Editing a nanobody against a pimeloyl-ACP methyl ester carboxylesterase

The target, an Actinomycetota esterase or possibly one domain of it: MSESTIVTTTEGYAPVNGLQMYWRSYGEGGTPLVVVHGGFGLVDTWGGLLEELAERRQVIAVELQGHGRTADIDRPFARESFGDDLGALIEHLGLEQVDLFGYSLGAVASLRAAIQHPDRIRKLVLVSTVYKSDGFFPEVREAMAQVGSGGFEMMRHSPAYAAYAAVAPDVDAFPALMDRTGDLLRQPYDWTEEVRALRPPTLLVYADADSVPPSHIAEFFALIGGGLRDANWDGSLRPASRLAVLPGRTHYDITASPLLVPTVVDFLDS

The starting nanobody: QVQLQESGGGLVQAGGSLRLSCAASGSISDGVLMGWYRQAPGKQREFVAISQGDYLNYAGSVKGRFTISRDNAKNTVYLQMNSLEPEDTAVYYCNVNIWAVDYWGQGTQVTVSA

Here is the predicted structure of the unmutated complex.
């Protein structure tokens, strides 16, 4: 009989930039890993992934402005604000430096945090995101432009809403969360030069059928110093940054891949 | 654009069964929110069943009688309807929700005679 892993958890709210930002900590040791959910997600959305990561390090899962337990405030959604919120959270927790893992919207927030607060981030993991808004397939950009409370009638029956309704301070705020997310998604950006100057070693993770064309993935990897030359037979010219494309997955189910955690852990421990 | 085509509707006597199919025009995965809704004449569209990964949810009026399932290799979602009642008479619509945006099929008529 294999031993059961008991993961110690603690939780709290961090007063950062006008938010009471919810966080939950799992495990102990190593460099803390901050984990950031996708749009309409929350800490509980990760399921067993957080405990699996916490087998070898402290994991701190957070909830972005207006998501889950983190009440919204009178401040527009902005990618740069999310980046500053993550930086302020790291400081509030008394952490000099962390690893940072973000999925989808959380990857955008994590990328901004690393651009704006590079000394706080040891290693960066970005799952299913782009360095510029035009990096998505055109049909994805069209769908993102339509995001808003007009979709709430169907969303109220979804697992995302069920999870939100179980924990949110104001359940009636979900339509506003949809509208503010849509407003954010319609804002264009191009971070080519900022990504070219990105300092932390970075792992890019994609599904092989993600919402992002392979050409953009290759361009992103090149910007962070990857894939520019043969690494030599002994690997002596290998860049610090990595790329993983997980087979048989989409943008919508990549976090369920059994390959995700081993791929991330190998990078973080390298 | 996602295009959805329902089939399998028809006339059936009370107590009978039907299986509805919804074929999607593109590749779909377990992570995509898919479901069935229905609209009886003079009534508002109502939720029937939804599937996302291992998550399943049913309206109370159909729980235990209807089963939603998926065949991702065929890009198809199914609704198995057993123990049909006249009150199940409606146009049944397939739905996909992507990026919190709903896409609908054209609907298939189900008529349950007493």
């Amino acid at each position: 009989m294999s031993e059961s892993t008991i993961v110690t958890t603690t939780e709290g709210y961090a007063p950062v930039n006008g938010l009471q930002m919810y966080w939950r900590s799992y495990g102990e040791g190593g460099t803390p890993l901050v984990v950031v959910h996708g749009g309409f997600g929350l800490v509980d959305t990760w399921g067993g992934l957080l405990e699996e990561l916490a087998e070898r390090r402290q994991v701190i899962a957070v909830e972005l402005q207006g998501h889950g337990r983190t009440a919204d405030i009178d401040r527009p959604f902005a990618r740069e604000s999310f980046g500053d919120d993550l930086g302020a959270l790291i400081e509030h927790l008394g952490l000099e430096q962390v690893d940072l893992f973000g999925y989808s919207l959380g990857a955008v927030a994590s990328l901004r945090a690393a651009i704006q607060h590079p000394d706080r981030i040891r290693k960066l993991v970005l799952v299913s995101t782009v360095y510029k808004s035009d990096g998505f397939f055109p049909e994805v950009r069209e769908a993102m432009a339509q995001v808003g409370s007009g979709g709430f009638e169907m969303m109220r029956h979804s697992p995302a809403y069920a999870a939100y309704a179980a924990v949110a301070p104001d359940v009636d705020a979900f339509p506003a969360l949809m509208d503010r997310t849509g407003d954010l998604l319609r804002q264009p950006y191009d971070w080519t030069e900022e990504v070219r100057a990105l300092r932390p070693p970075t792992l890019l993770v994609y599904a092989d059928a993600d919402s992002v064309p392979p050409s953009h993935i290759a361009e992103f990897f090149a910007l962070i110093g990857g894939g520019l030359r043969d690494a030599n037979w002994d690997g002596s010219l290998r860049p610090a940054s990595r790329l993983a494309v997980l087979p048989g997955r989409t943008h919508y189910d990549i976090t369920a891949s059994p390959l995700l955690v081993p791929t991330v852990v190998d990078f973080l421990d390298s | 654009q996602v295009q959805l085509q329902e089939s399998g509707g028809g006339l059936v006597q009370a107590g009978g069964s039907l299986r509805l199919s919804c074929a999607a025009s593109g590749s779909i995965s377990d992570g995509v929110l898919m479901g069935w809704y229905r609209q009886a004449p003079g009534k508002q569209r109502e939720f029937v069943a939804i599937s996302q990964g291992d998550y399943l949810n049913y309206a109370g009026s159909v729980k235990g009688r209807f089963t939603i399932s998926r065949d991702n290799a065929k890009n198809t979602v199914y609704l198995q309807m057993n123990s049909l009642e006249p009150e199940d008479t409606a146009v049944y619509y397939c739905n996909v929700n992507i990026w919190a945006v709903d896409y609908w099929g054209q609907g298939t008529q189900v008529t349950v005679s007493a």

The site combined helical residues of the target, including Met154, Met155, His157 and Pro159, with loop residues such as Phe40, Val147 and Tyr252. The nanobody's CDR1 lay near Tyr252, CDR2 covered His157 to Pro159, and CDR3 reached a largely nonpolar patch. Numbering is sequential along each chain: Gly39, Phe40 and every residue above 114 belong to the target, and the others named belong to the binder. The structures and binding effects, however believable, were all computed and not measured.

The first mutant, Gly31 to Asn in CDR1 with Trp99 to Phe in CDR3, was a poorer predicted binder than the start. Asn31 gained a hydrogen bond to the target's Tyr252 backbone. Phe99, lacking the indole NH, lost tryptophan's hydrogen bond to Tyr252, as well as its packing on Met144 and His251, which may have outweighed that gain.

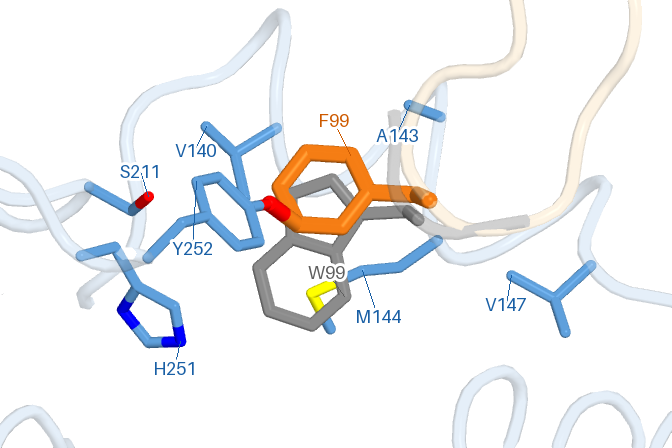
Trp99 to Phe near the target's Met144, His251 and Tyr252, with the old side chain gray, the new one orange and target residues blue. Each close-up shows one of several predicted models, with close polar atoms joined by dashes; the text counts only contacts that most of the models share.

Ala100 to Gly with Asp102 to Thr, both in CDR3, improved predicted binding, and this became the working design. Glycine gave up packing on Phe40 and Met155, while threonine stayed on Met154. Elsewhere, Leu33 reached Met155 and framework Tyr37 hydrogen-bonded to Glu153. A more flexible loop or the removal of a negative charge could have let the binder settle differently.

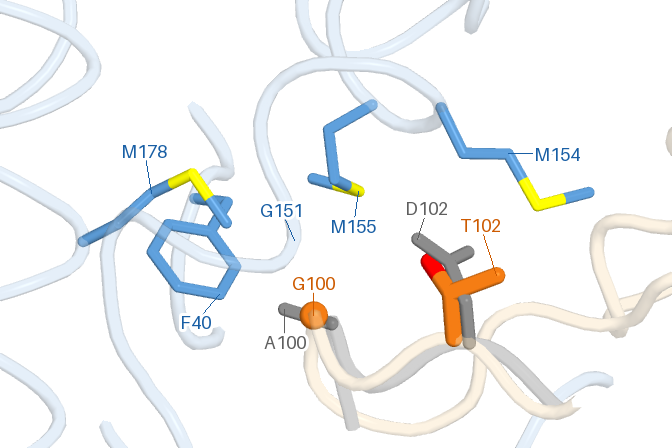
Ala100 to Gly and Asp102 to Thr, with the target's Phe40, Met154 and Met155.

With Ser29 to Tyr in CDR1 and Trp99 to Arg, the modelled interface deteriorated. Tyr29 still touched Thr250 but lost serine's hydrogen bond. Arg99 bonded to Ser211 and Tyr252 yet left Met144 and His251, and both Val32 and Ile98 came off Tyr252. The new polar contact apparently did not repay the lost packing.

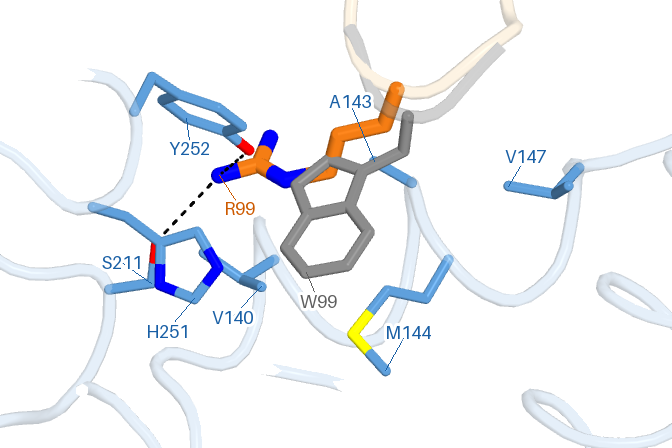
Trp99 to Arg among the target's Met144, Ser211, His251 and Tyr252.

Val96 to Thr with Tyr103 to Pro, both in CDR3, was predicted to be very harmful. Neither original residue did more than graze the target, but the Leu33 contact with Met155 and the Tyr37 bond to Glu153 disappeared. Proline restricts the backbone and removes its NH, so the base of the loop may have been distorted.

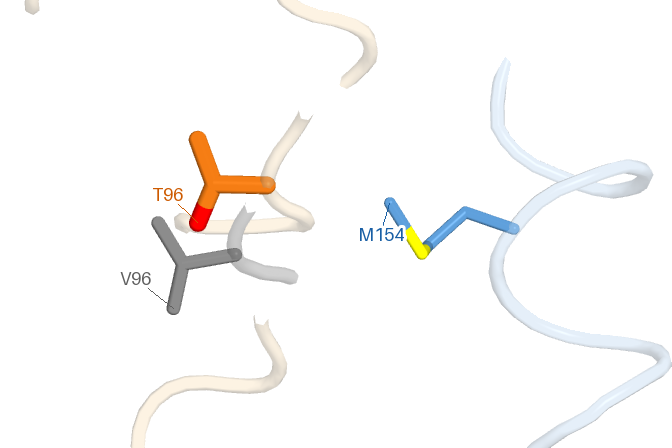
Val96 to Thr beside the target's Met154.

Gly31 to Ile with Val101 to Phe in CDR3 gave a much poorer predicted binder. Ile31 packed on Tyr252, but Ser29 and Val32 lost their hold on the target. Phe101 kept Gln146 and let go of Val147. New hydrogen bonds from Asn97 and Gly100 to the Gly151 backbone did not compensate, perhaps because the bulkier residues fitted badly.

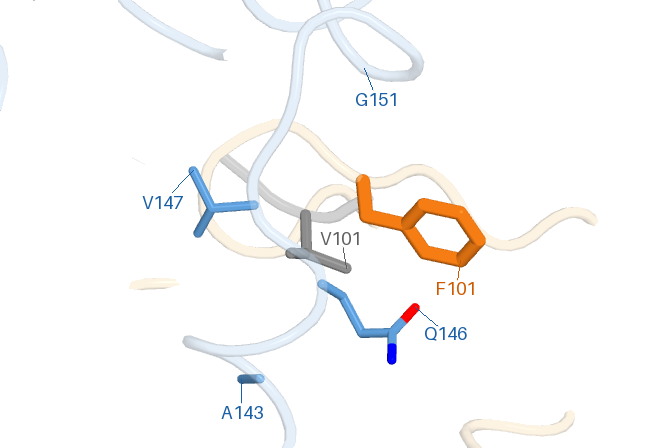
Val101 to Phe near the target's Gln146, Val147 and Gly151.

Ser27 to Leu in CDR1 with Tyr55 to Phe in CDR2 left predicted binding essentially unchanged, and the pair was not kept. Position 27 made no lasting contact either way. Phe55 lay on Ser158 and Pro159 just as tyrosine had, suggesting that the hydroxyl contributed little.

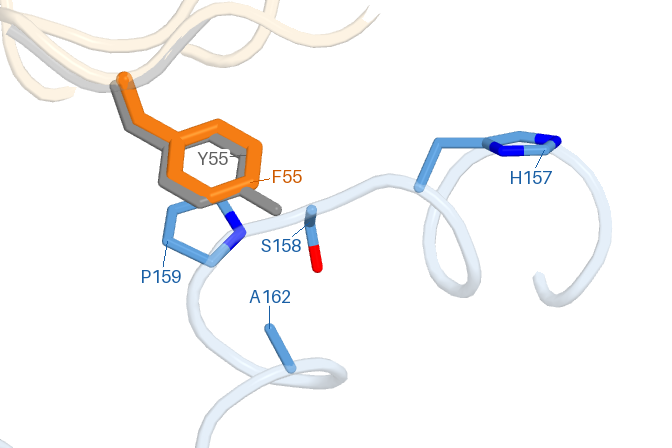
Tyr55 to Phe against the target's Ser158 and Pro159.

Predicted binding was sharply reduced by Trp99 to Ile with Gly100 to Ile. Ile100 packed on Phe40, Val147, Met155 and Met178, a chemically good match, but Ile99 retained only Tyr252. Leu33 left Met155 and Tyr37 lost its Glu153 bond. Filling the nonpolar patch from position 100 seemed not to make up for these losses.

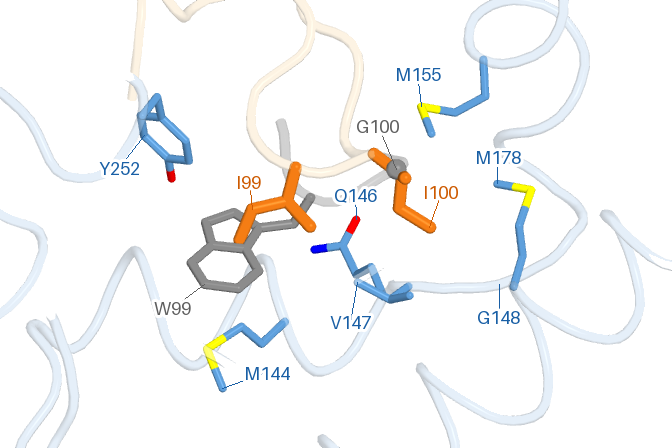
Trp99 to Ile and Gly100 to Ile, with the target's Val147, Met155, Met178 and Tyr252.

The next mutant combined Ser29 to Leu, Gly31 to Thr and, in CDR3, Asn95 to Tyr, and the modelled interface deteriorated badly. Leu29 could not hydrogen-bond to Thr250, and Tyr95 simply stayed on Met154. Thr31 packed on Tyr252 and Asp253, while Val32 and Ile98 lost Tyr252. The added bulk may have displaced these neighbours.

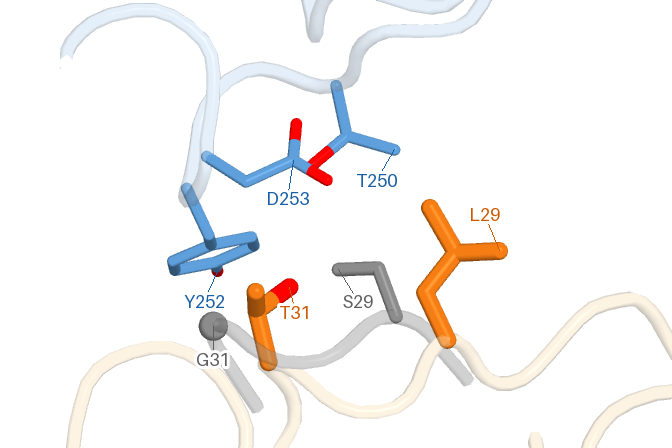
Ser29 to Leu and Gly31 to Thr beside the target's Thr250, Tyr252 and Asp253.

Gly31 to Asp, Trp99 to Tyr and Gly100 to Ala were together predicted to be harmful. Asp31 put a negative charge close to the target's Asp253, a likely repulsion. Tyr99 kept much of tryptophan's packing and bonded to Ser211. Ala100 regained Phe40 and Met155, but the contacts of Leu33 with Met155 and Tyr37 with Glu153 weakened or vanished.

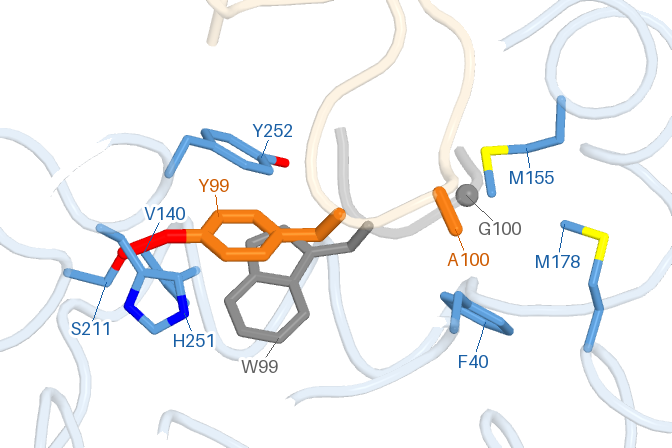
Trp99 to Tyr and Gly100 to Ala, with the target's Phe40, Met155, Ser211 and Tyr252.

Asp30 to Ser in CDR1 with Thr102 back to Asp greatly reduced predicted binding. Position 30 only brushed Asp253 in either form. Asp102 still touched Met154, but Tyr37 came away from Glu153 and Leu33 from Met155. This hinted that a neutral residue suits position 102, although the edit at 30 could share the blame.

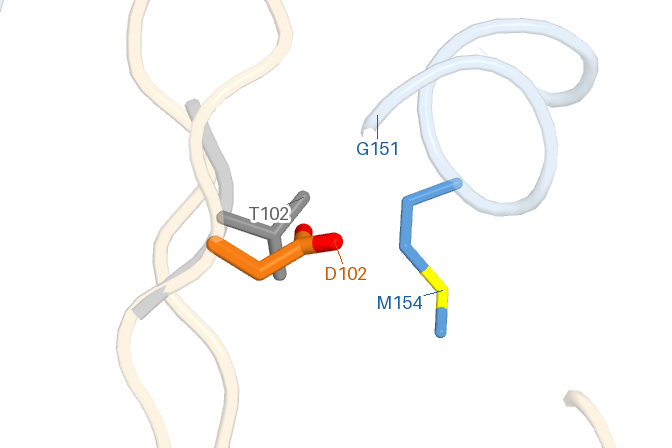
Thr102 to Asp near the target's Gly151 and Met154.

Tyr55 to Val with Trp99 to Phe made a better predicted binder, and both edits entered the working design. Val55 kept Pro159 and released Ser158. Phe99 left tryptophan's site for a nonpolar pocket formed by Gly39, Phe40, Val147 and Leu185. Asn97 bonded to the Gly151 backbone, while Ser29 and Val32 lost their contacts. In the first mutant, Phe99 had stayed in the old site while its neighbour was Ala100, a residue that packed on Phe40, so Gly100 may have cleared the way here.

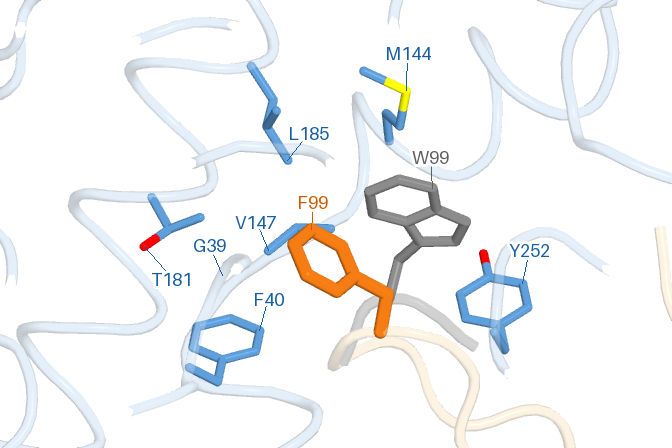
Trp99 to Phe among the target's Gly39, Phe40, Val147, Leu185 and Tyr252.

Ser29 to Asp with Ile50 to Lys in CDR2 was predicted to be severely harmful. No reliable binding arrangement emerged, so explanations rest on the earlier pose. There, Asp29 would approach the like-charged Asp253, and lysine would put a charge where isoleucine had packed on His157.

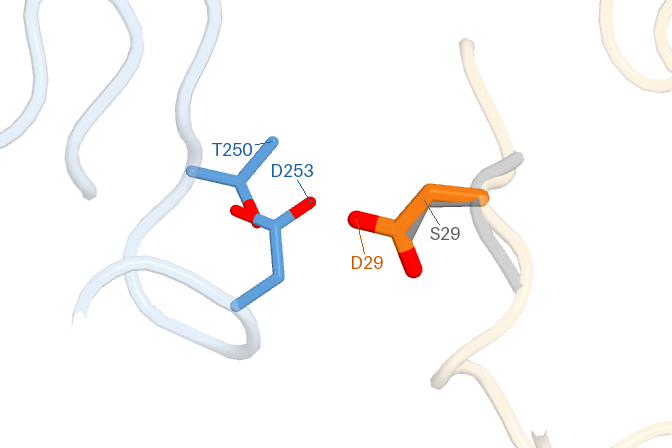
Ser29 to Asp, overlaid on the earlier design's pose, near the target's Thr250 and Asp253.

Asn97 to Arg with Ile98 to Thr, both in CDR3, reduced predicted binding. Arg97 stayed on Met154 but lost Met155 and the bond to the Gly151 backbone, which probably suited the shorter amide. Thr98 still touched Tyr252. The binder shifted, giving Ser29 bonds to Thr250 and Asp253 while pulling Tyr37 off Glu153.

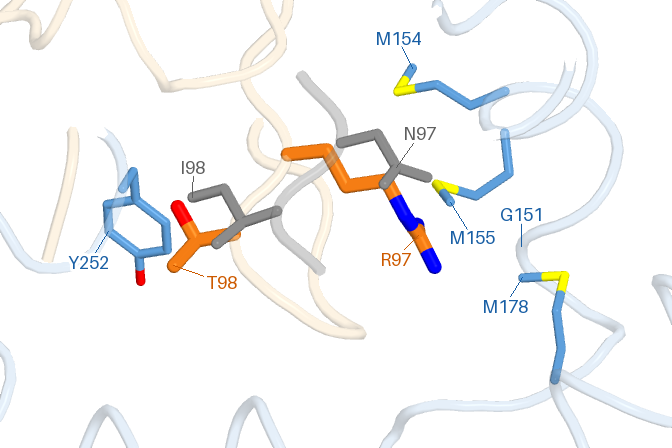
Asn97 to Arg and Ile98 to Thr, with the target's Gly151, Met154, Met155 and Tyr252.

Asn57 to Gln in CDR2, with Asn97 to Thr and Phe99 to Tyr, yielded a far poorer predicted binder. The model could not place it with confidence. Both asparagines had bonded to the target's backbone, at His157 and Gly151 respectively, and such bonds depend on side-chain reach. A hydroxyl might also suit Phe99's nonpolar pocket poorly, but the effects could not be separated.

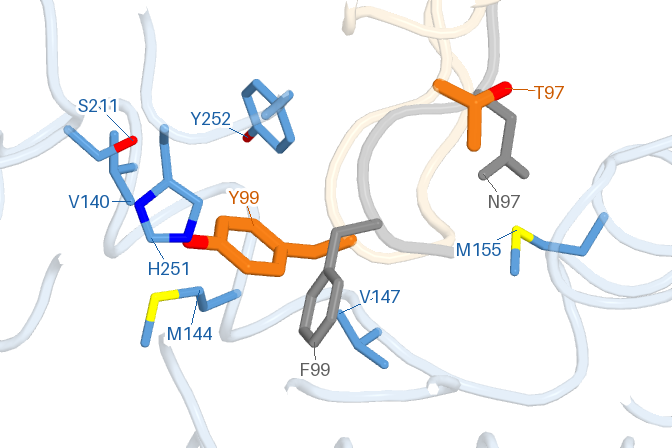
Phe99 to Tyr and Asn97 to Thr, with the target's Val147, Met155 and Tyr252.

With Gly31 to Asn and Val32 to Ile in CDR1, plus Ile50 to Val, the modelled interface improved, and all were kept. Asn31 hydrogen-bonded to the Tyr252 backbone, where glycine had made no stable contact. Position 32 remained clear of the target, and Val50 preserved the packing on His157. The new bond was the likeliest contributor, though it had also formed in the unsuccessful first mutant.

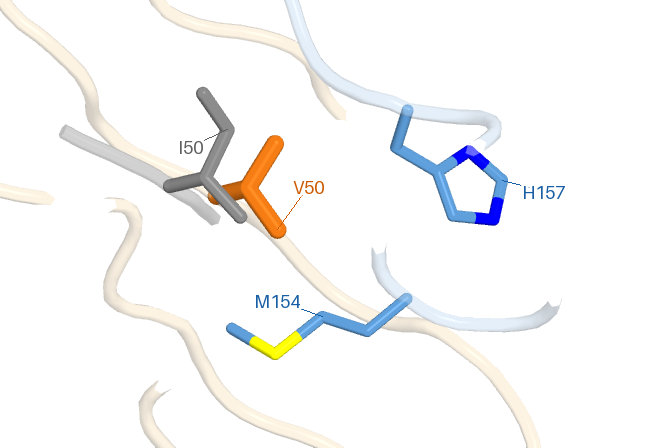
Ile50 to Val beside the target's Met154 and His157.

That mutant was the best overall, a far better predicted binder than the start, with a confidently modelled interface. It carried Asn31, Ile32, Val50, Val55, Phe99, Gly100 and Thr102.

The final sequence: QVQLQESGGGLVQAGGSLRLSCAASGSISDNILMGWYRQAPGKQREFVAVSQGDVLNYAGSVKGRFTISRDNAKNTVYLQMNSLEPEDTAVYYCNVNIFGVTYWGQGTQVTVSA

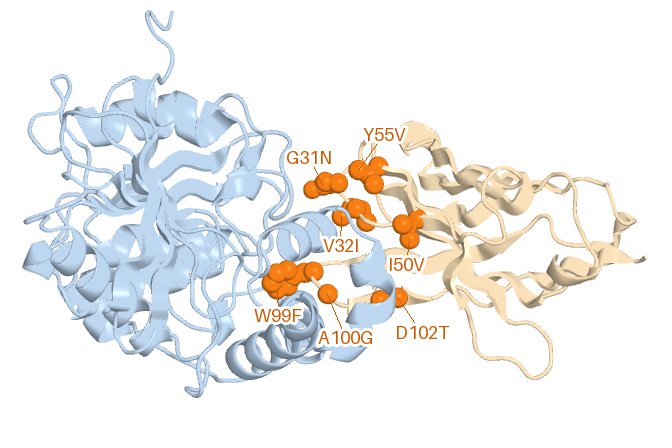
The final complex, with the target pale blue, the binder pale orange and side chains that differ from the start as orange spheres.

For this target, the predictions favor a binder with Phe99 in the Phe40, Val147 and Leu185 pocket, glycine beside it at 100, a compact Val101 on Gln146 and Val147, and a neutral Thr102 on Met154. They favor asparagines at 31, 57 and 97, bonding to the target's backbone at Tyr252, His157 and Gly151. Tyr37 holds Glu153, while nonpolar side chains cover Met154 (Leu33), His157 (Phe47 and Val50), Pro159 (Val55) and Tyr252 (Ile98). They disfavor new acidic residues near Asp253 or at 102, lysine at 50, proline at 103, and added bulk at 100 or 101. Because every mutant carried several edits, these preferences are best supported as a combination.